A walk through a minibinder's interface with ESAT-6

The starting design is a 94-residue minibinder whose four helices lie against a largely helical target, the type VII secretion system (Wss) protein ESAT-6 from Actinokineospora. Every structure and outcome here comes from computation, with nothing measured at the bench.

Target sequence: MSIQDQAQQLAGLADRLPTGGIQQLNNELQQIGQQVSSLLGQTQSANAVHSILSQAQNVANDLGQLLEQARTEITNAAHHHLSAG

Starting binder sequence: SSFDFERAFEEFKRAVSEAGPEAIEAFVRAIESSGFEERLRSILRQLERILERVEKVPLDPELLERLIEFLEFLIKIVKFLLEKFEEAKKKAKQ

Predicted starting complex, target first:
């Protein structure tokens, strides 16, 4: 496999990382939080749900940042292969 | 609700499957630095703990199902990436 073929395959992997999907899912978590507030108000049950939603959003953000960093590293590796070639 | 979790994950899996072993090794090396595997394992533990808490909360069944689907999708992504790290490490020892 040539250096150029490896760079193309690396670029393809970077483009397929599901980073956009995680952002969409975070938007859905915010919508769930609004529905919980509308249905349950300020009860202890609502507060427990909001705590769980906040933790899920934080973890999703951490994963999204990690995947974006991975996409950048893969893109840089693909660029270095093309430049080196 | 417009996002198709299963399709997005299947497309990612297909791209990895089509890449071949040299590209997988380069993928793992590109994301190996700065403790990516350790961060993925920490994220997995947090997701599993959140899922256990969700099962104990009195929430509308429709909202609960969506939250569980979200958490399970993230877990699938993390587990798949960890699997590729383990595979790459086994090949490096051979």
């Amino acid at each position: 496999m040539s250096i150029q073929d490896q760079a193309q395959q690396l670029a393809g992997l970077a483009d397929r990382l599901p980073t956009g999907g995680i952002q969409q899912l975070n938007n859905e978590l915010q919508q769930i939080g609004q529905q919980v507030s509308s249905l349950l108000g300020q009860t202890q049950s609502a507060n427990a749900v909001h705590s769980i939603l906040s933790q899920a959003q934080n973890v999703a953000n951490d994963l999204g940042q990690l995947l974006e960093q991975a996409r950048t590293e893969i893109t840089n590796a693909a660029h270095h292969h093309l430049s080196a070639g | 609700s417009s996002f198709d979790f299963e399709r997005a994950f299947e497309e990612f899996k297909r791209a990895v499957s089509e890449a071949g072993p040299e590209a997988i090794e380069a993928f793992v090396r590109a994301i190996e630095s700065s403790g990516f595997e350790e961060r993925l394992r920490s994220i997995l533990r947090q997701l599993e703990r959140i899922l256990e808490r969700v099962e104990k909360v009195p929430l509308d069944p429709e909202l609960l199902e969506r939250l569980i689907e979200f958490l399970e999708f993230l877990i699938k992504i993390v587990k798949f990436l960890l699997e590729k790290f383990e595979e790459a490490k086994k090949k490096a020892k051979q």

The binder's first helix covers the target from L13 to L25, and its second reaches target L10, A70 and I74. The third runs along the target helix bearing I52, V59 and L66, while the fourth meets a mostly hydrophobic surface that includes target L25, L29 and L53. Each variant is built on and compared with the working design, meaning the best one so far.

The first variant carries L47Y, in helix 3, and it lowers predicted affinity sharply. The leucine rests against target V59, whereas the tyrosine version cannot be placed on the target with confidence. A plausible reading is that a larger ring with a polar tip does not fit between these helices.

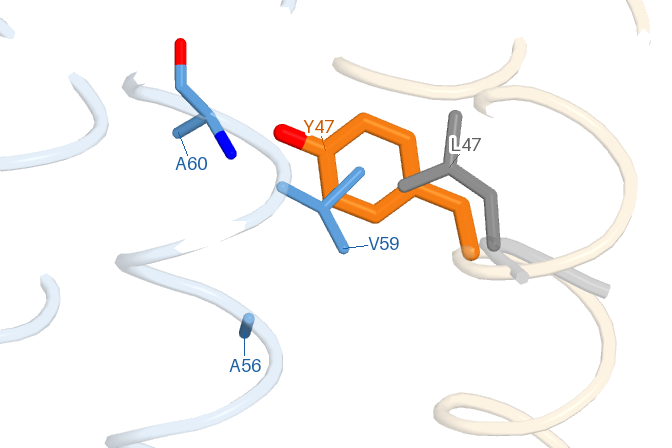
L47Y near target A56, V59 and A60, with the old side chain in gray, the new one in orange and target residues in blue. In every panel, a dashed line is a polar contact in that particular model; the discussion ignores those that don't recur across predictions.

In terms of predicted binding, D4E, in helix 1, is an improvement over the starting design. The aspartate has no steady target contact, and the glutamate, one methylene longer, only grazes target Q24. Elsewhere, binder F5 gains target Q24, binder R66 hydrogen-bonds to target Q35, and binder F70 takes over from binder L63 against target I32. The benefit may therefore be indirect. This variant becomes the working design.

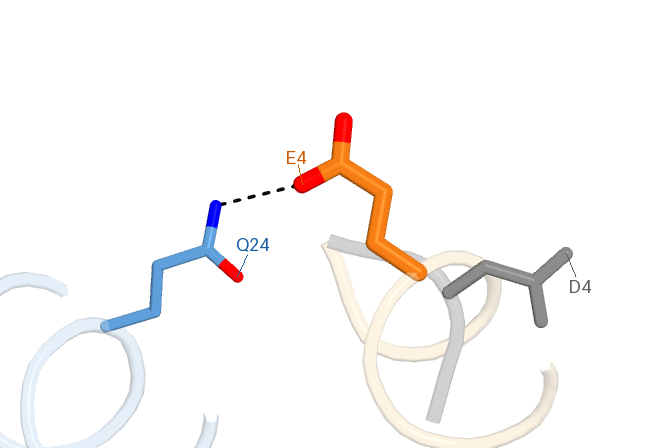
D4E beside target Q24.

Checked in silico, A15S in helix 1 with L63G and L71V in helix 4 looks like a downgrade. The serine adds a hydrogen bond to target R16, but the glycine gives up the leucine's contact with target Q35, and the valine loses a light touch on target A56. Glycine also tends to destabilize helices. Lost packing may outweigh the new bond, though no single substitution can be blamed.

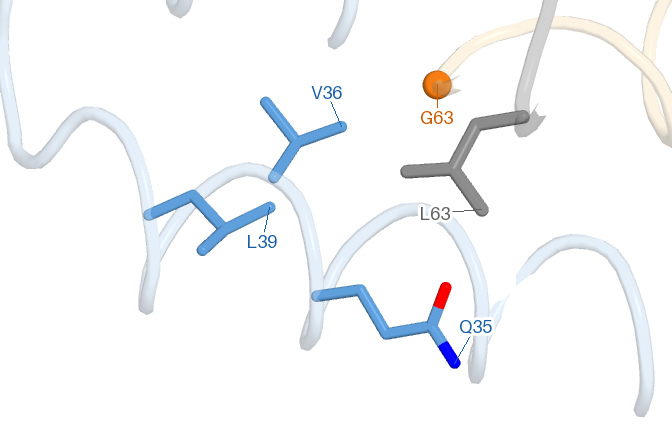
L63G with target Q35, V36 and L39.

Here is what F36H, in helix 3, does to this binder: it greatly lowers predicted affinity. Phenylalanine lies against target L66 and A70, while histidine keeps L66 and trades A70 for Q69. Binder S34 gains a hydrogen bond to target E73, but binder A23 and I31 lose target Q9 and I74, respectively. In this background, the smaller, more polar ring may loosen the neighboring packing.

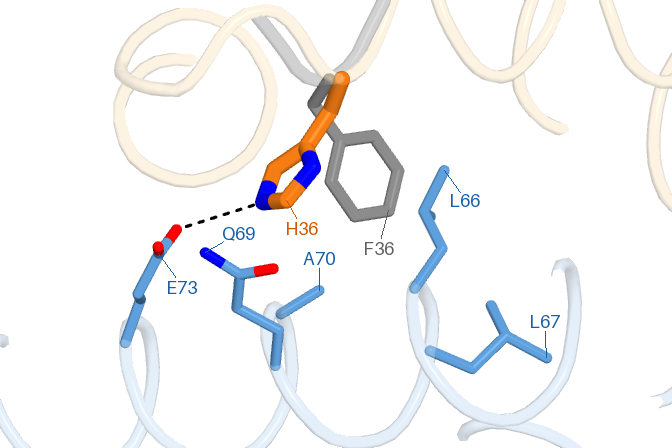
F36H among target L66, Q69, A70 and E73.

For modelled binding, A26F, in helix 2, is neither a gain nor a loss. Alanine touches target L10, whereas the ring reaches target I3, Q4, A7, A77 and A78. Meanwhile binder F12 shifts from target R16 and P18 to L13 and A14. The wider reach may be offset by this rearrangement, so touching more of the target need not help. The working design keeps its alanine.

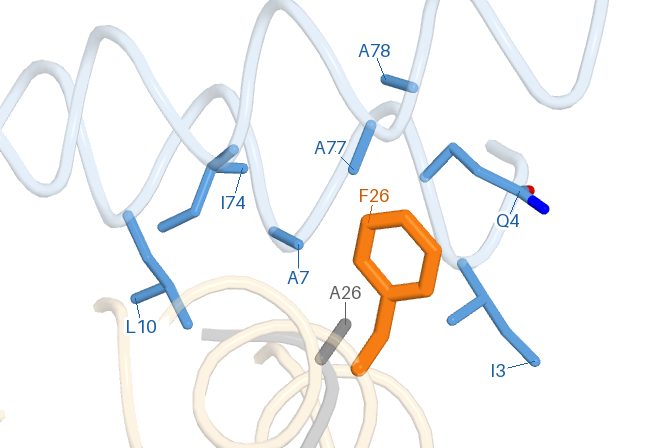
A26F with target I3, Q4, A7, L10, A77 and A78.

By computation, F27Y, also in helix 2, looks like a major downgrade. Both rings contact target L13 and I74, so the local contacts do not explain the drop. The added hydroxyl may be costly to bury among hydrophobic side chains. Some distant packing disappears too, including binder I50 against target V59.

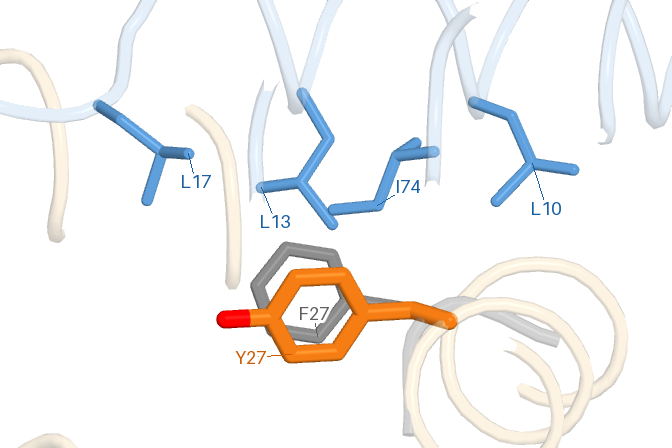
F27Y among target L10, L13, L17 and I74.

Pairing F5N in helix 1 with A19Y in the following loop lowers predicted affinity. The tyrosine settles against target Q9 and L13, which alanine only brushed. However, the phenylalanine covered target G21, Q24 and L25, and asparagine retains just a faint contact with G21. Losing that aromatic surface probably costs more than the tyrosine supplies, although the two are not tested separately.

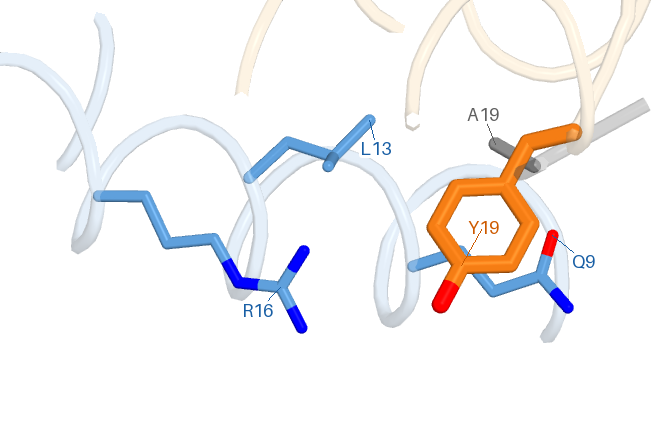
A19Y near target Q9, L13 and R16.

In terms of expected binding, A15R, in helix 1, is a long step backward. Alanine sits lightly against target L13 and R16, and with arginine no reliable bound arrangement emerges. Crowding, or a positive charge brought close to target R16, could be responsible.

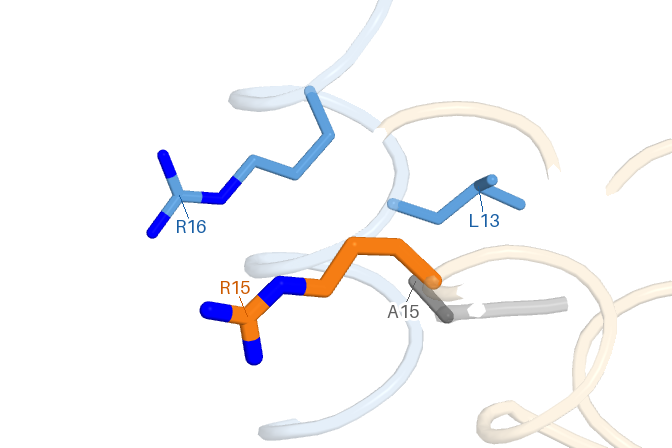
A15R beside target L13 and R16.

Modelled together, the reversion E4D and the helix 2 substitutions I31L and E32I look like a downgrade. Binder position 4 loses its slight contact with target Q24. Leucine at 31 keeps target A70 but misses I74, and position 32 has no steady target contact either way. The hydrogen bond from binder R66 to target Q35 also goes. Undoing the earlier gain may account for part of the loss, and thinner packing at target I74 for more.

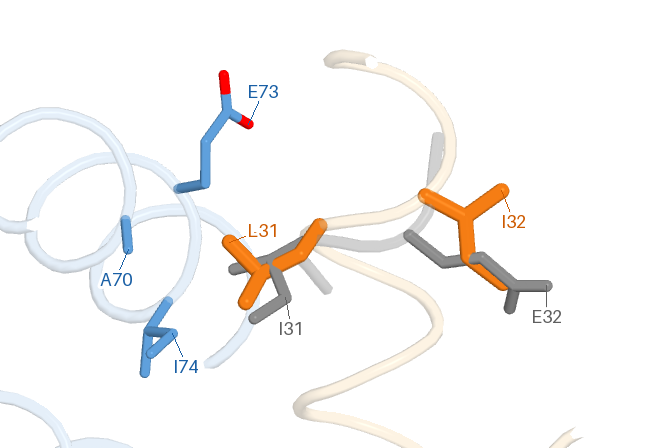
I31L and E32I near target A70, E73 and I74.

L40W, in helix 3, cuts predicted affinity steeply. The leucine contacts target L66, but the tryptophan variant finds no dependable position on the target. Both side chains are hydrophobic, which points to size or shape as the likely problem, much as at binder position 47.

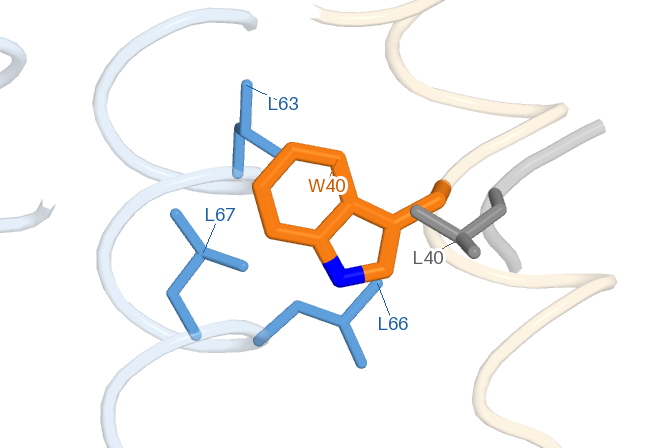
L40W, laid onto the earlier design's pose, with target L63, L66 and L67.

For predicted binding, L71R, in helix 4, is a large step back from the working design. The leucine only skims target A56, yet with arginine the binder's placement becomes uncertain. So slight a contact does not explain the result. The leucine may support the binder's own core, or occupy a space too enclosed for a charge.

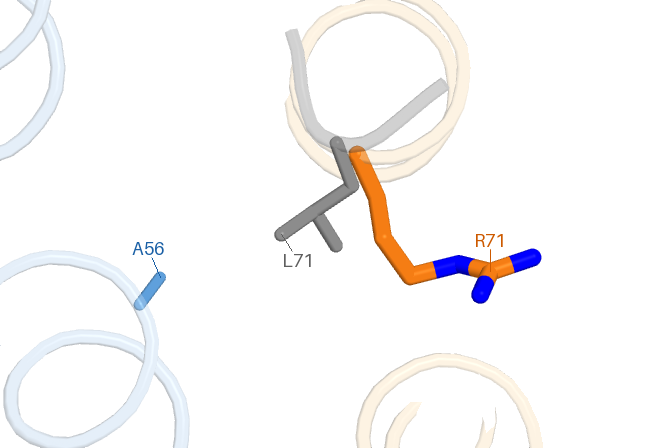
L71R beside target A56.

Checked in silico, A26S and F27M in helix 2 with R39L in helix 3 look like an upgrade. Serine keeps target L10, methionine keeps target L13 and I74, and leucine keeps target L66 while dropping arginine's hydrogen bond to Q69. Binder E22 now meets target Q6, and binder F5 exchanges target Q24 for P18. The first two helices may be seated a little better, but the contacts do not single out a cause. All three substitutions join E4 in the working design.

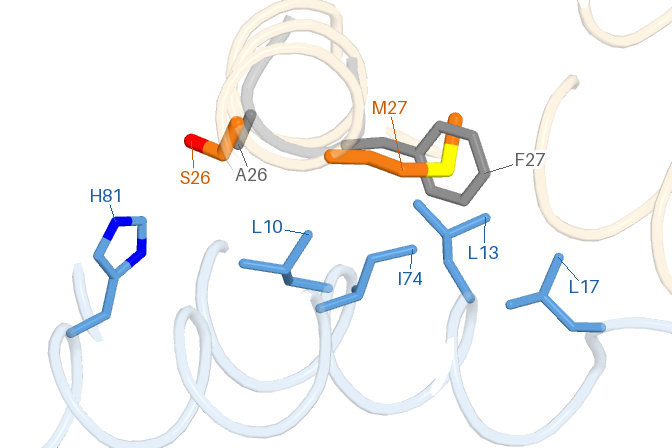
F27M and A26S with target L10, L13, L17, I74 and H81.

Here is what the reversion L39R does: it raises predicted affinity. Arginine still lies against target L66 and recovers the hydrogen bond to target Q69. Its hydrocarbon stem seems to do the leucine's job while its tip adds a polar partner. This suggests that the previous gain came from the changes at 26 and 27, despite the leucine. The working design takes R39 back and retains S26 and M27.

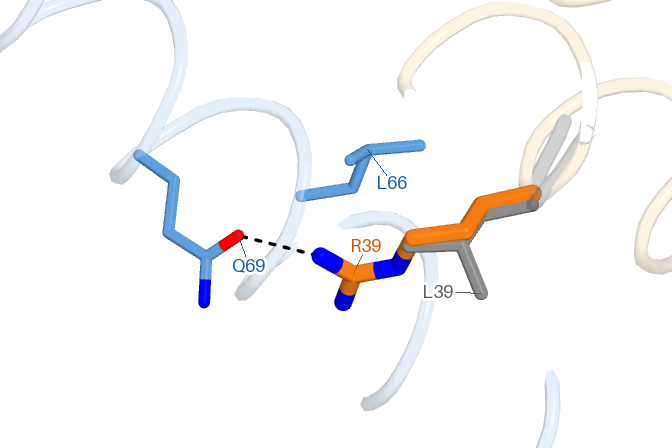
L39R beside target L66 and Q69.

In terms of computed binding, A8E in helix 1 with F70I in helix 4 is an improvement. Glutamate keeps alanine's contact with target P18, reaches G20, and hydrogen-bonds to the backbone of target G20 and G21. A carboxylate is a natural partner for exposed backbone NH groups near the start of a helix. Isoleucine preserves the ring's contacts with target L25, E28 and L29, and binder F73 gains target L25. The new hydrogen bonds are an attractive explanation, but neither substitution is tested alone. Both are carried forward.

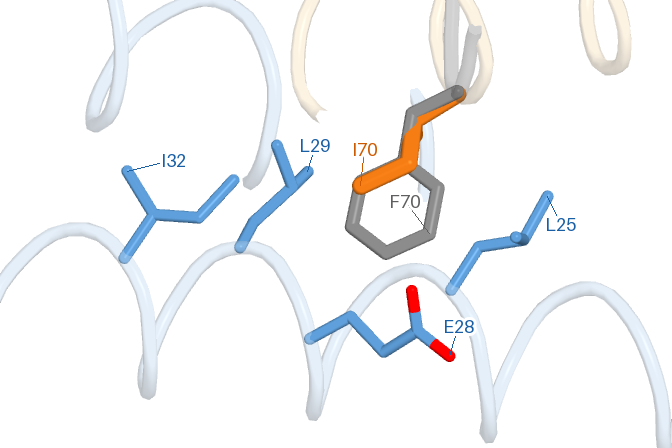
F70I among target L25, E28, L29 and I32.

On modelling, the reversion M27F looks like a wash. Phenylalanine keeps target L13 and I74 and adds L10, while the backbone of binder G20 loses a hydrogen bond to target Q9. Either nonpolar side chain appears to suit this site, which cautions against crediting methionine alone for the earlier gain. M27 stays.

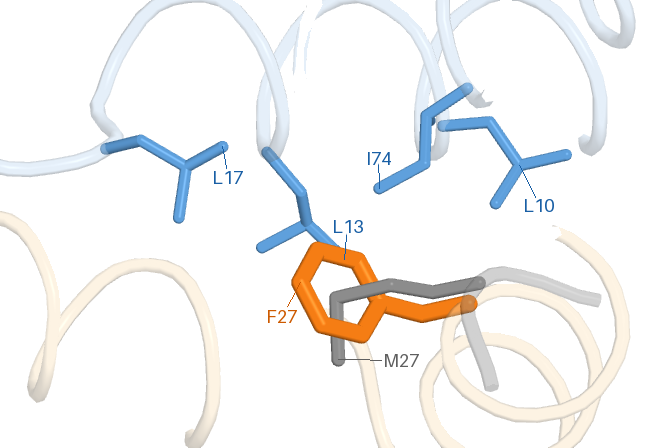
M27F among target L10, L13, L17 and I74.

Combining A15Q in helix 1 with V57P, in the loop after helix 3, leaves predicted affinity about unchanged. Glutamine lies against target G12, L13 and R16, a fuller contact than alanine makes, and proline adds target A48 to valine's V49 and I52. These additions bring no clear benefit, and neither substitution is kept. Tolerance of glutamine here hints that arginine's trouble at 15 involved its charge or greater length.

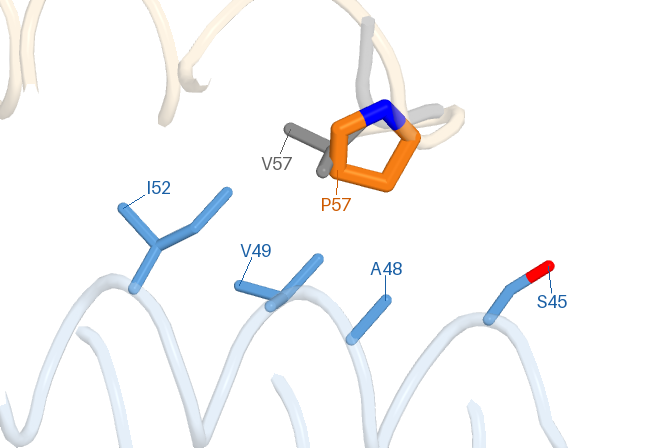
V57P near target S45, A48, V49 and I52.

Tried again on the present working design, F36H is neither a gain nor a loss in predicted binding. Histidine again trades target A70 for Q69 and keeps L66, but now it also hydrogen-bonds to target E73. Binder A30 loses target I74, while binder I31 holds on to it this time. Those differences may explain why a substitution that was so costly earlier is tolerated in this background. The working design keeps F36.

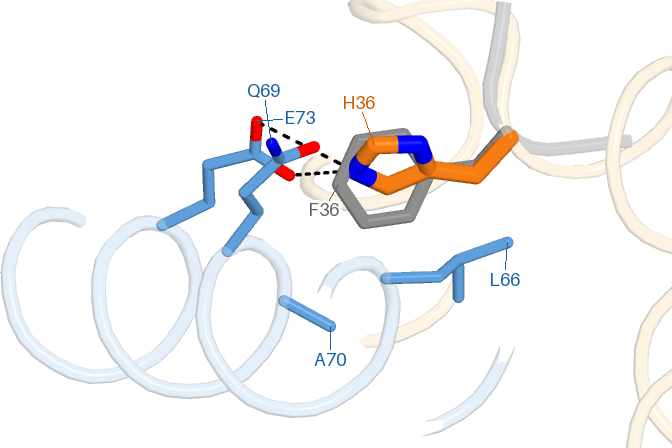
F36H with target L66, Q69, A70 and E73.

The best design overall is the one reached with A8E and F70I, and it is predicted to bind far better than the start, with a confidently modelled interface. Its full set of substitutions is D4E, A8E, A26S, F27M and F70I.

Final binder sequence: SSFEFEREFEEFKRAVSEAGPEAIESMVRAIESSGFEERLRSILRQLERILERVEKVPLDPELLERLIEILEFLIKIVKFLLEKFEEAKKKAKQ

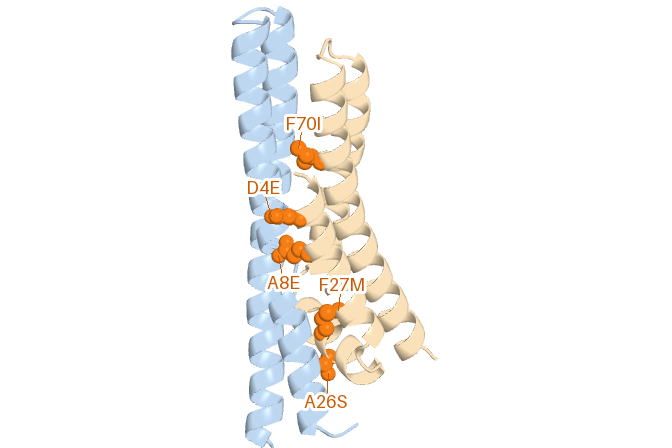
The whole final complex, with the target in pale blue, the binder in pale orange and side chains that differ from the start as orange spheres.

For this target, the predictions favor a closely fitted hydrophobic surface edged with polar contacts. Binder F5, I70, F73 and L74 gather around target L25, and binder F12 covers target R16 to P18. Binder M27, A30 and I31 meet target I74, while binder F36, L40, I43, L47 and I50 follow the helix bearing target V59 and L66. Leucine is favored over the large aromatics tried at binder positions 40 and 47. Position 27 accepts methionine or phenylalanine, and phenylalanine is the safer choice at 36, where histidine depends on its surroundings.

Among the binder's polar positions, the predictions favor glutamate at 4 and arginine at 39, each supported by a single substitution, although the arginine's hydrogen bond to target Q69 is not evident in the final model. Glutamate at 8, facing the target backbone, serine at 26 and isoleucine at 70 are supported only as parts of combinations. The predictions argue against tyrosine at binder position 27, against arginine at 15 or 71 and, less certainly, against stripping the hydrophobic side chains from 5 and 63.